# Designing a minibinder against geranylgeranyl transferase type II subunit beta

Target, from Protomyces lactucae-debilis: MYFALQLLLILGNDLSHLDASLLMSEVAALQLADGSFPSAQGNLDADTRFTYMAFAIRYILQHLVKEPTTTDFDTEKALLFVSHCRNYDGGFGGCPGAESHAGLTWCALAAIHLHEPHRLIAQDPSYTQTIHWLLQRQNADGGFNGRFGKVSDVCYCFWITASCCILGVADLLDQDALAAYFETCQTP

Starting binder, 63 residues: SIKEEIRELAKEIYENPSEEKFHRLVILFFRLVFLDDDEDNDEEEFILIAIIISALMFGYYDN

The site is largely helical and hydrophobic. Binder helix 2 lies against target Phe158, Thr161 and Phe182, while helix 3 reaches target Arg49, Tyr59, Trp106 and Trp159. All structures and binding outcomes here are computed, and none is measured.

Each variant carries substitutions in the current lead, the best binder so far, which is initially the starting design.

## Variant 1

What do p.His23Tyr, p.Ile27Val and p.Met57Phe do together?

Prediction: Binding is essentially unchanged, and the lead stays. Tyr23 adds a hydrogen bond to the backbone of target Phe182, Val27 loses target Gln186, and Phe57 keeps methionine's partners. Gains and losses may cancel.

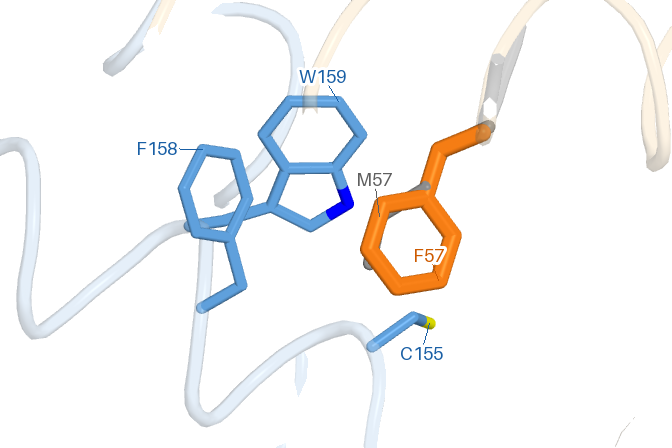
Binder p.Met57Phe, old side chain gray and new orange, with target Cys155, Phe158 and Trp159 in blue. Dashes in these pictures mark polar contacts in a single prediction; the text goes by what most predictions agree on, which may be fewer bonds.

## Variant 2

How does the binder fare with p.Phe46Trp and p.Ile47Leu?

Prediction: The pair is expected to weaken binding. The larger Trp46 reaches target Ile166, but Leu47 loses target Tyr59. Ring size or altered branching could be responsible.

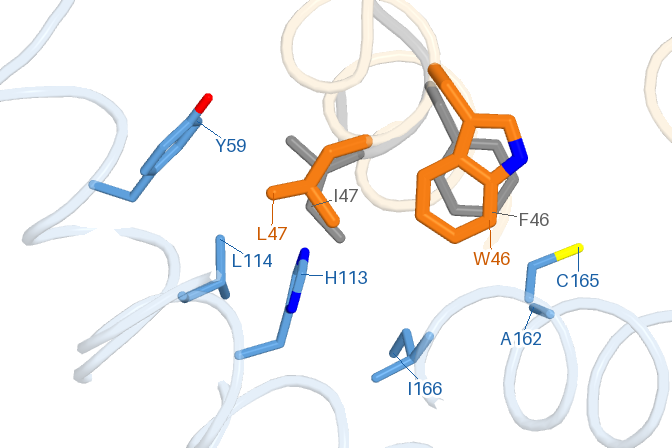
Binder p.Phe46Trp and p.Ile47Leu near target Tyr59, His113, Leu114, Cys165 and Ile166.

## Variant 3

What follows from p.Phe29Met, p.Phe34Met and p.Phe58Ile?

Prediction: Modelled binding weakens sharply. Met29 loses target Thr161 and Ala162, Met34 loses target Gln175, and Ile58 gives up target Met53, Cys107 and Trp159. Broad rings probably fill these spaces better, though their individual contributions are unresolved.

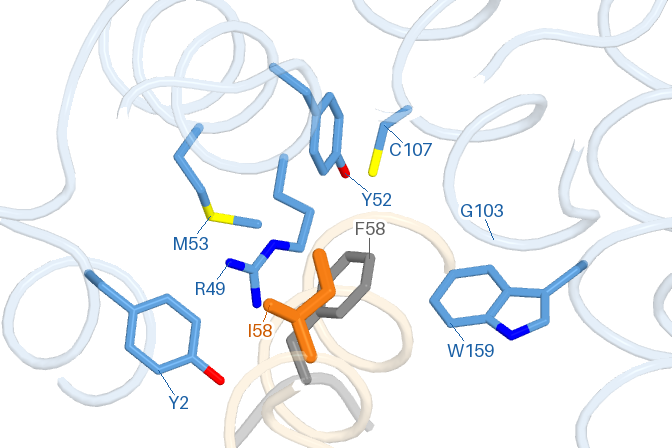
Binder p.Phe58Ile among target Arg49, Tyr52, Met53, Cys107 and Trp159.

## Variant 4

What is the effect of p.Phe30Val, p.Glu44Ala and p.Phe46Tyr?

Prediction: These are predicted to weaken binding greatly. The smaller Val30 trades target Ala179 for Thr161, Ala44 makes no lasting contact, and Tyr46 leaves target Cys165. Reduced hydrophobic packing is a plausible cause.

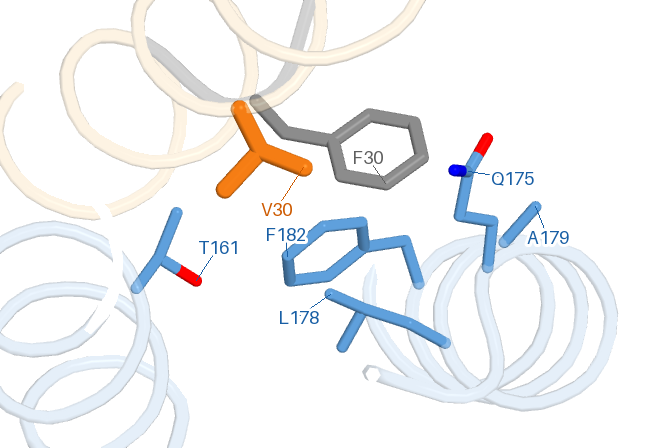
Binder p.Phe30Val beside target Thr161, Leu178, Ala179 and Phe182.

## Variant 5

Does p.Glu44Gln alone matter?

Prediction: Computed binding hardly moves, so the lead stands. Glutamate only grazes target Tyr59 and Leu64, whereas neutral glutamine rests against Tyr59. The charge seems dispensable.

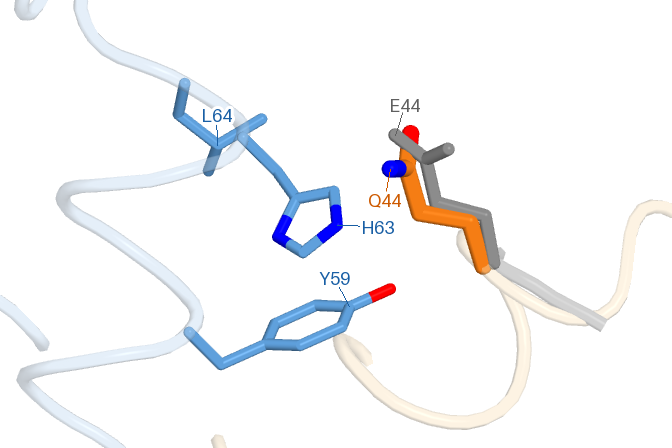
Binder p.Glu44Gln near target Tyr59, His63 and Leu64.

## Variant 6

What happens with p.Ile51Leu and p.Leu56Phe?

Prediction: A large weakening of binding is expected. Ile51 fits among target Leu9, Ala56 and Leu114, but leucine meets Tyr52 instead. Binder Phe56 merely retains target Ile10. Shape at 51 may matter, although the added ring could also contribute.

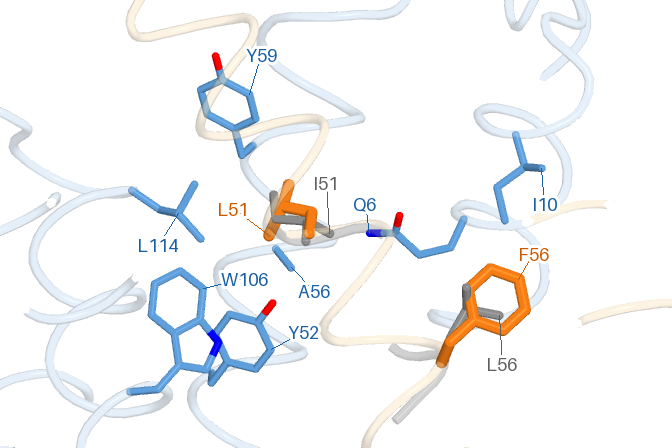
Binder p.Ile51Leu and p.Leu56Phe with target Ile10, Tyr52, Ala56 and Leu114.

## Variant 7

How does p.Ala55Glu affect binding?

Prediction: It is predicted to strengthen binding, and this variant becomes the current lead. Alanine touches target Gln6 and hydrogen-bonds to it through the backbone, while glutamate only brushes target Tyr52 and Met53. These contacts do not explain the gain.

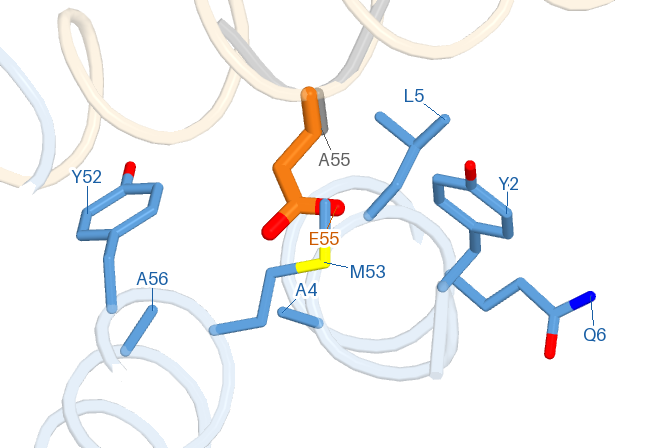
Binder p.Ala55Glu near target Gln6, Tyr52 and Met53.

## Variant 8

With Glu55 in place, what does p.Ala50Leu do?

Prediction: Modelled binding stays level, and the lead is unchanged. Leucine keeps alanine's contact with target Trp106 and adds Phe158. There appears to be room, but little reward for filling it.

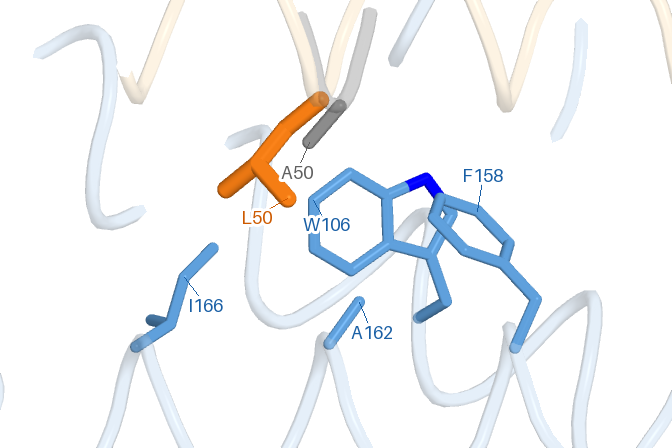
Binder p.Ala50Leu beside target Trp106 and Phe158.

## Variant 9

What comes of p.Val26Ala?

Prediction: No real change in binding is expected, and the lead keeps valine. Alanine loses target Val154, Cys157 and Phe158, retaining only Phe182. Evidently a residue can touch many partners without being essential.

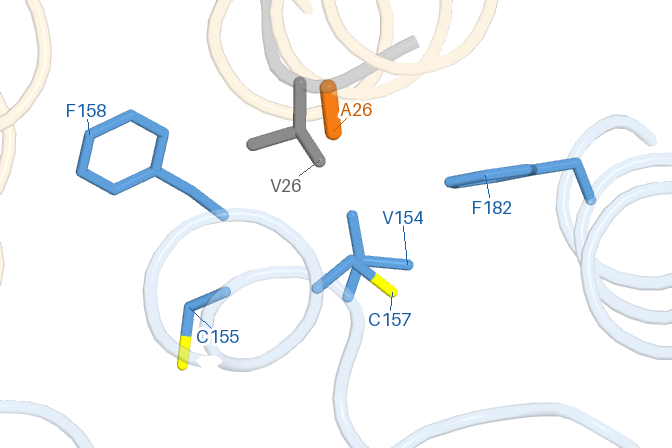
Binder p.Val26Ala among target Val154, Cys157, Phe158 and Phe182.

## Variant 10

How do p.Phe22Leu and p.Phe46Tyr perform?

Prediction: Computed binding becomes much weaker. Leu22 loses a marginal contact with target Cys155, and Tyr46 again leaves target Cys165. The hydroxyl may suit this nonpolar spot poorly, but Tyr46 is not tested alone.

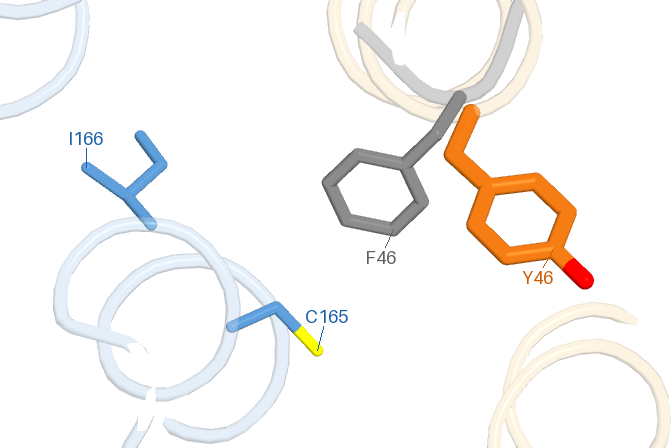
Binder p.Phe46Tyr near target Cys165 and Ile166.

## Variant 11

What results from p.Ile47Val with p.Ser54Phe?

Prediction: They are predicted to weaken binding severely. The binder cannot be placed reliably, so its new contacts are unknown. In the lead, Ser54 hydrogen-bonds to target Tyr52 beside Trp106, Phe158 and Trp159, where a ring might not fit. Shortening binder Ile47 could also cost packing.

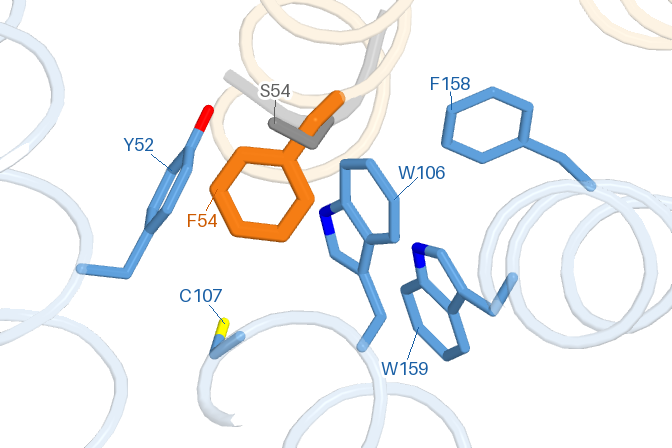
Binder p.Ser54Phe with target Tyr52, Trp106, Phe158 and Trp159.

## Variant 12

What do p.His23Leu, p.Phe30Tyr and p.Glu44Gln do in combination?

Prediction: Binding is expected to strengthen, and all three enter the current lead. Leu23 shifts from target Val154 to Cys185. Tyr30 keeps target Leu178 and Phe182 while hydrogen-bonding to the backbone of Gln175. Gln44 moves from target His63 to Tyr59. Since it made little difference alone earlier, the other two are likelier contributors.

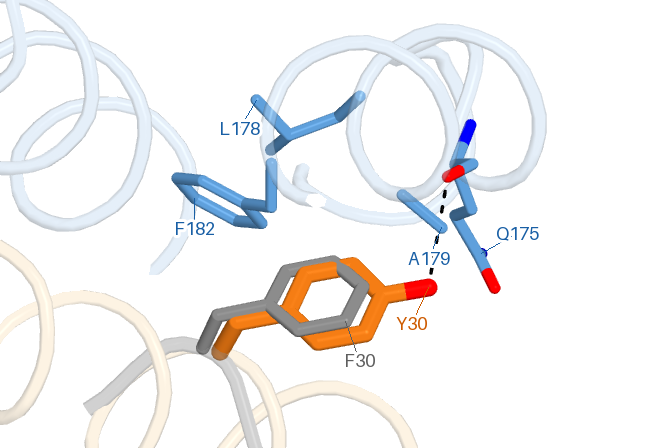
Binder p.Phe30Tyr beside target Gln175, Leu178 and Phe182.

## Variant 13

How does binding respond to p.Ile27Leu and p.Phe46Trp?

Prediction: It weakens in the model. Leu27 retains target Phe182 and Gln186, and Trp46 again adds target Ile166. The contacts offer no clear cause, though tryptophan is shared with variant 2.

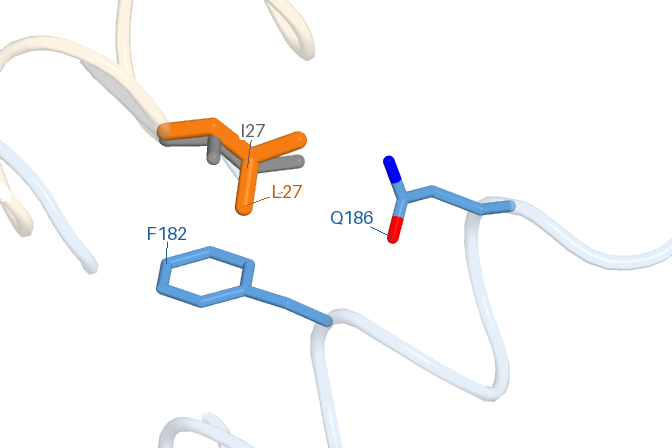
Binder p.Ile27Leu beside target Phe182 and Gln186.

## Variant 14

What about p.Phe22Met with p.Asp62Met?

Prediction: The pair is predicted to strengthen binding, making this the current lead. Met22, like phenylalanine, only skims target Val154. Binder position 62 exchanges a salt bridge with target Arg49 for packing against Tyr156 and Trp159. Flexible, nonpolar methionine plausibly suits those rings, but neither substitution is isolated.

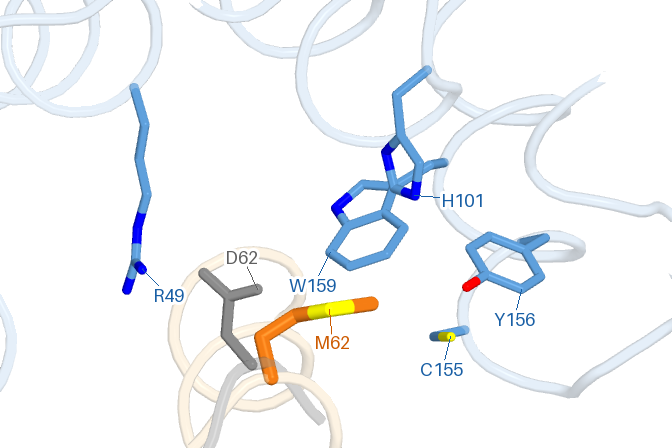
Binder p.Asp62Met near target Arg49, Tyr156 and Trp159.

## Variant 15

What happens on applying p.Glu55Ala and p.Met62Asp?

Prediction: Modelled binding weakens. Ala55 settles against target Tyr2 and Gln6. Asp62 gives up methionine's aromatic partners without recovering the salt bridge. Either reversal could contribute.

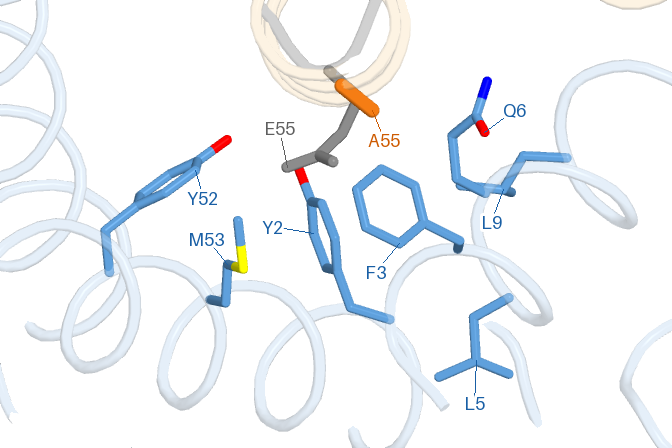
Binder p.Glu55Ala near target Tyr2, Gln6 and Met53.

## Variant 16

How do p.Leu48Val and p.Ile53Tyr fare?

Prediction: Together they are expected to weaken binding markedly. The shorter Val48 keeps target Leu64 but loses Tyr59. Binder Tyr53, bulkier and more polar than isoleucine, still meets only target Phe158. Lost reach or crowding may be responsible.

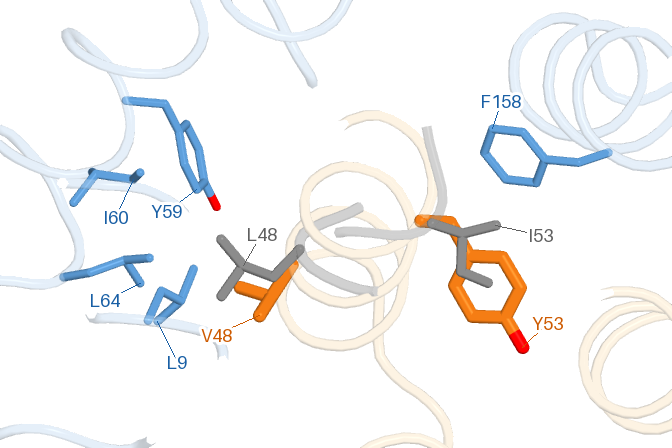
Binder p.Leu48Val and p.Ile53Tyr with target Tyr59, Leu64 and Phe158.

## Variant 17

What does p.Glu55Ala do by itself?

Prediction: It is predicted to weaken binding. Alanine sits against target Tyr2 and Gln6, whereas glutamate only grazes Gln6 and Met53. Binder Met62 also loses target Tyr156, so the effect could be indirect. This agrees with variant 7 and means variant 15 cannot establish the value of Met62.

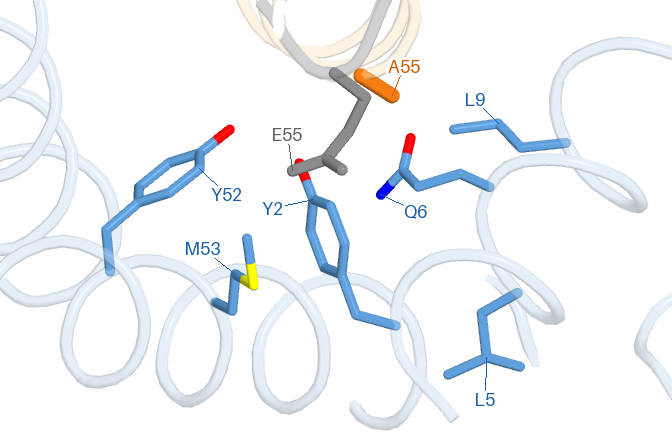
Binder p.Glu55Ala with target Tyr2, Gln6, Tyr52 and Met53.

## Variant 18

What is the outcome of p.Tyr30Ile and p.Leu48Phe?

Prediction: Computed binding weakens. Ile30 gains target Thr161 but loses the hydrogen bond to Gln175. Phe48 adds target Ile60, while neighbouring binder Ile47 loses target Leu114. The missing bond or disturbed packing may outweigh the additions.

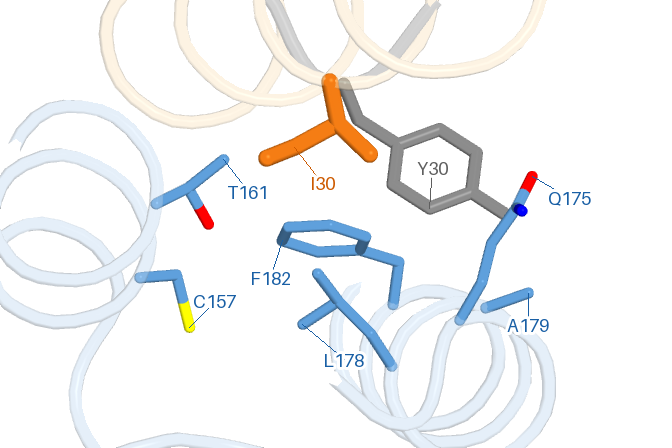
Binder p.Tyr30Ile near target Thr161, Gln175, Leu178 and Phe182.

## What this target wants

The best design is variant 14, carrying p.Phe22Met, p.His23Leu, p.Phe30Tyr, p.Glu44Gln, p.Ala55Glu and p.Asp62Met. It has a confidently modelled interface and is predicted to bind far more strongly than the starting binder.

Final binder: SIKEEIRELAKEIYENPSEEKMLRLVILFYRLVFLDDDEDNDEQEFILIAIIISELMFGYYMN

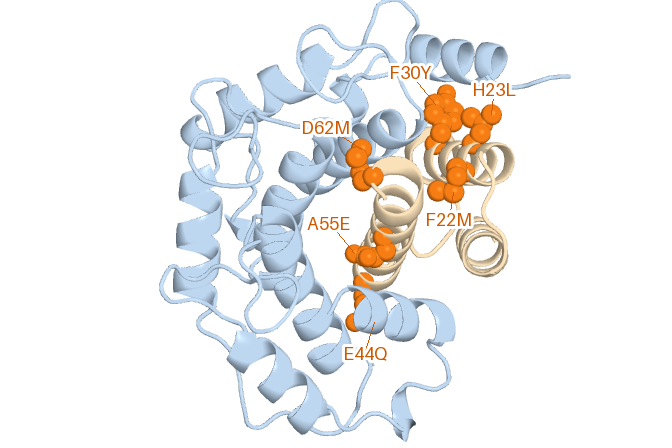
The final complex, with the target pale blue, the binder pale orange and side chains differing from the start as orange spheres.

On binder helix 2, the predictions favor aromatic side chains: Phe29 against target Phe158, Phe34 near target Ala170, and Tyr30, which combines packing with a hydrogen bond to the backbone of target Gln175. Nonpolar Leu23 and Ile27 cover target Phe182.

On helix 3, they favor Phe46 against target Cys165, and aliphatic Ile47, Leu48 and Ile51 along the patch formed by target Ala56, Tyr59, Leu64 and Leu114. Binder Ile53, the small polar Ser54, Phe58 and Met62 meet the target's aromatic cluster of Trp106, Tyr156, Phe158 and Trp159. Binder Glu55 is the only gain shown in isolation, despite its sparse contacts, while positions 26, 44 and 50 tolerate the single changes tried.

The predictions argue against removing the rings at binder positions 29, 30, 34 and 58, putting tyrosine or tryptophan at 46, reshaping 47, 48 or 51, and adding bulk at 53 or 54. These cautions come from combined substitutions, so each remains an inference.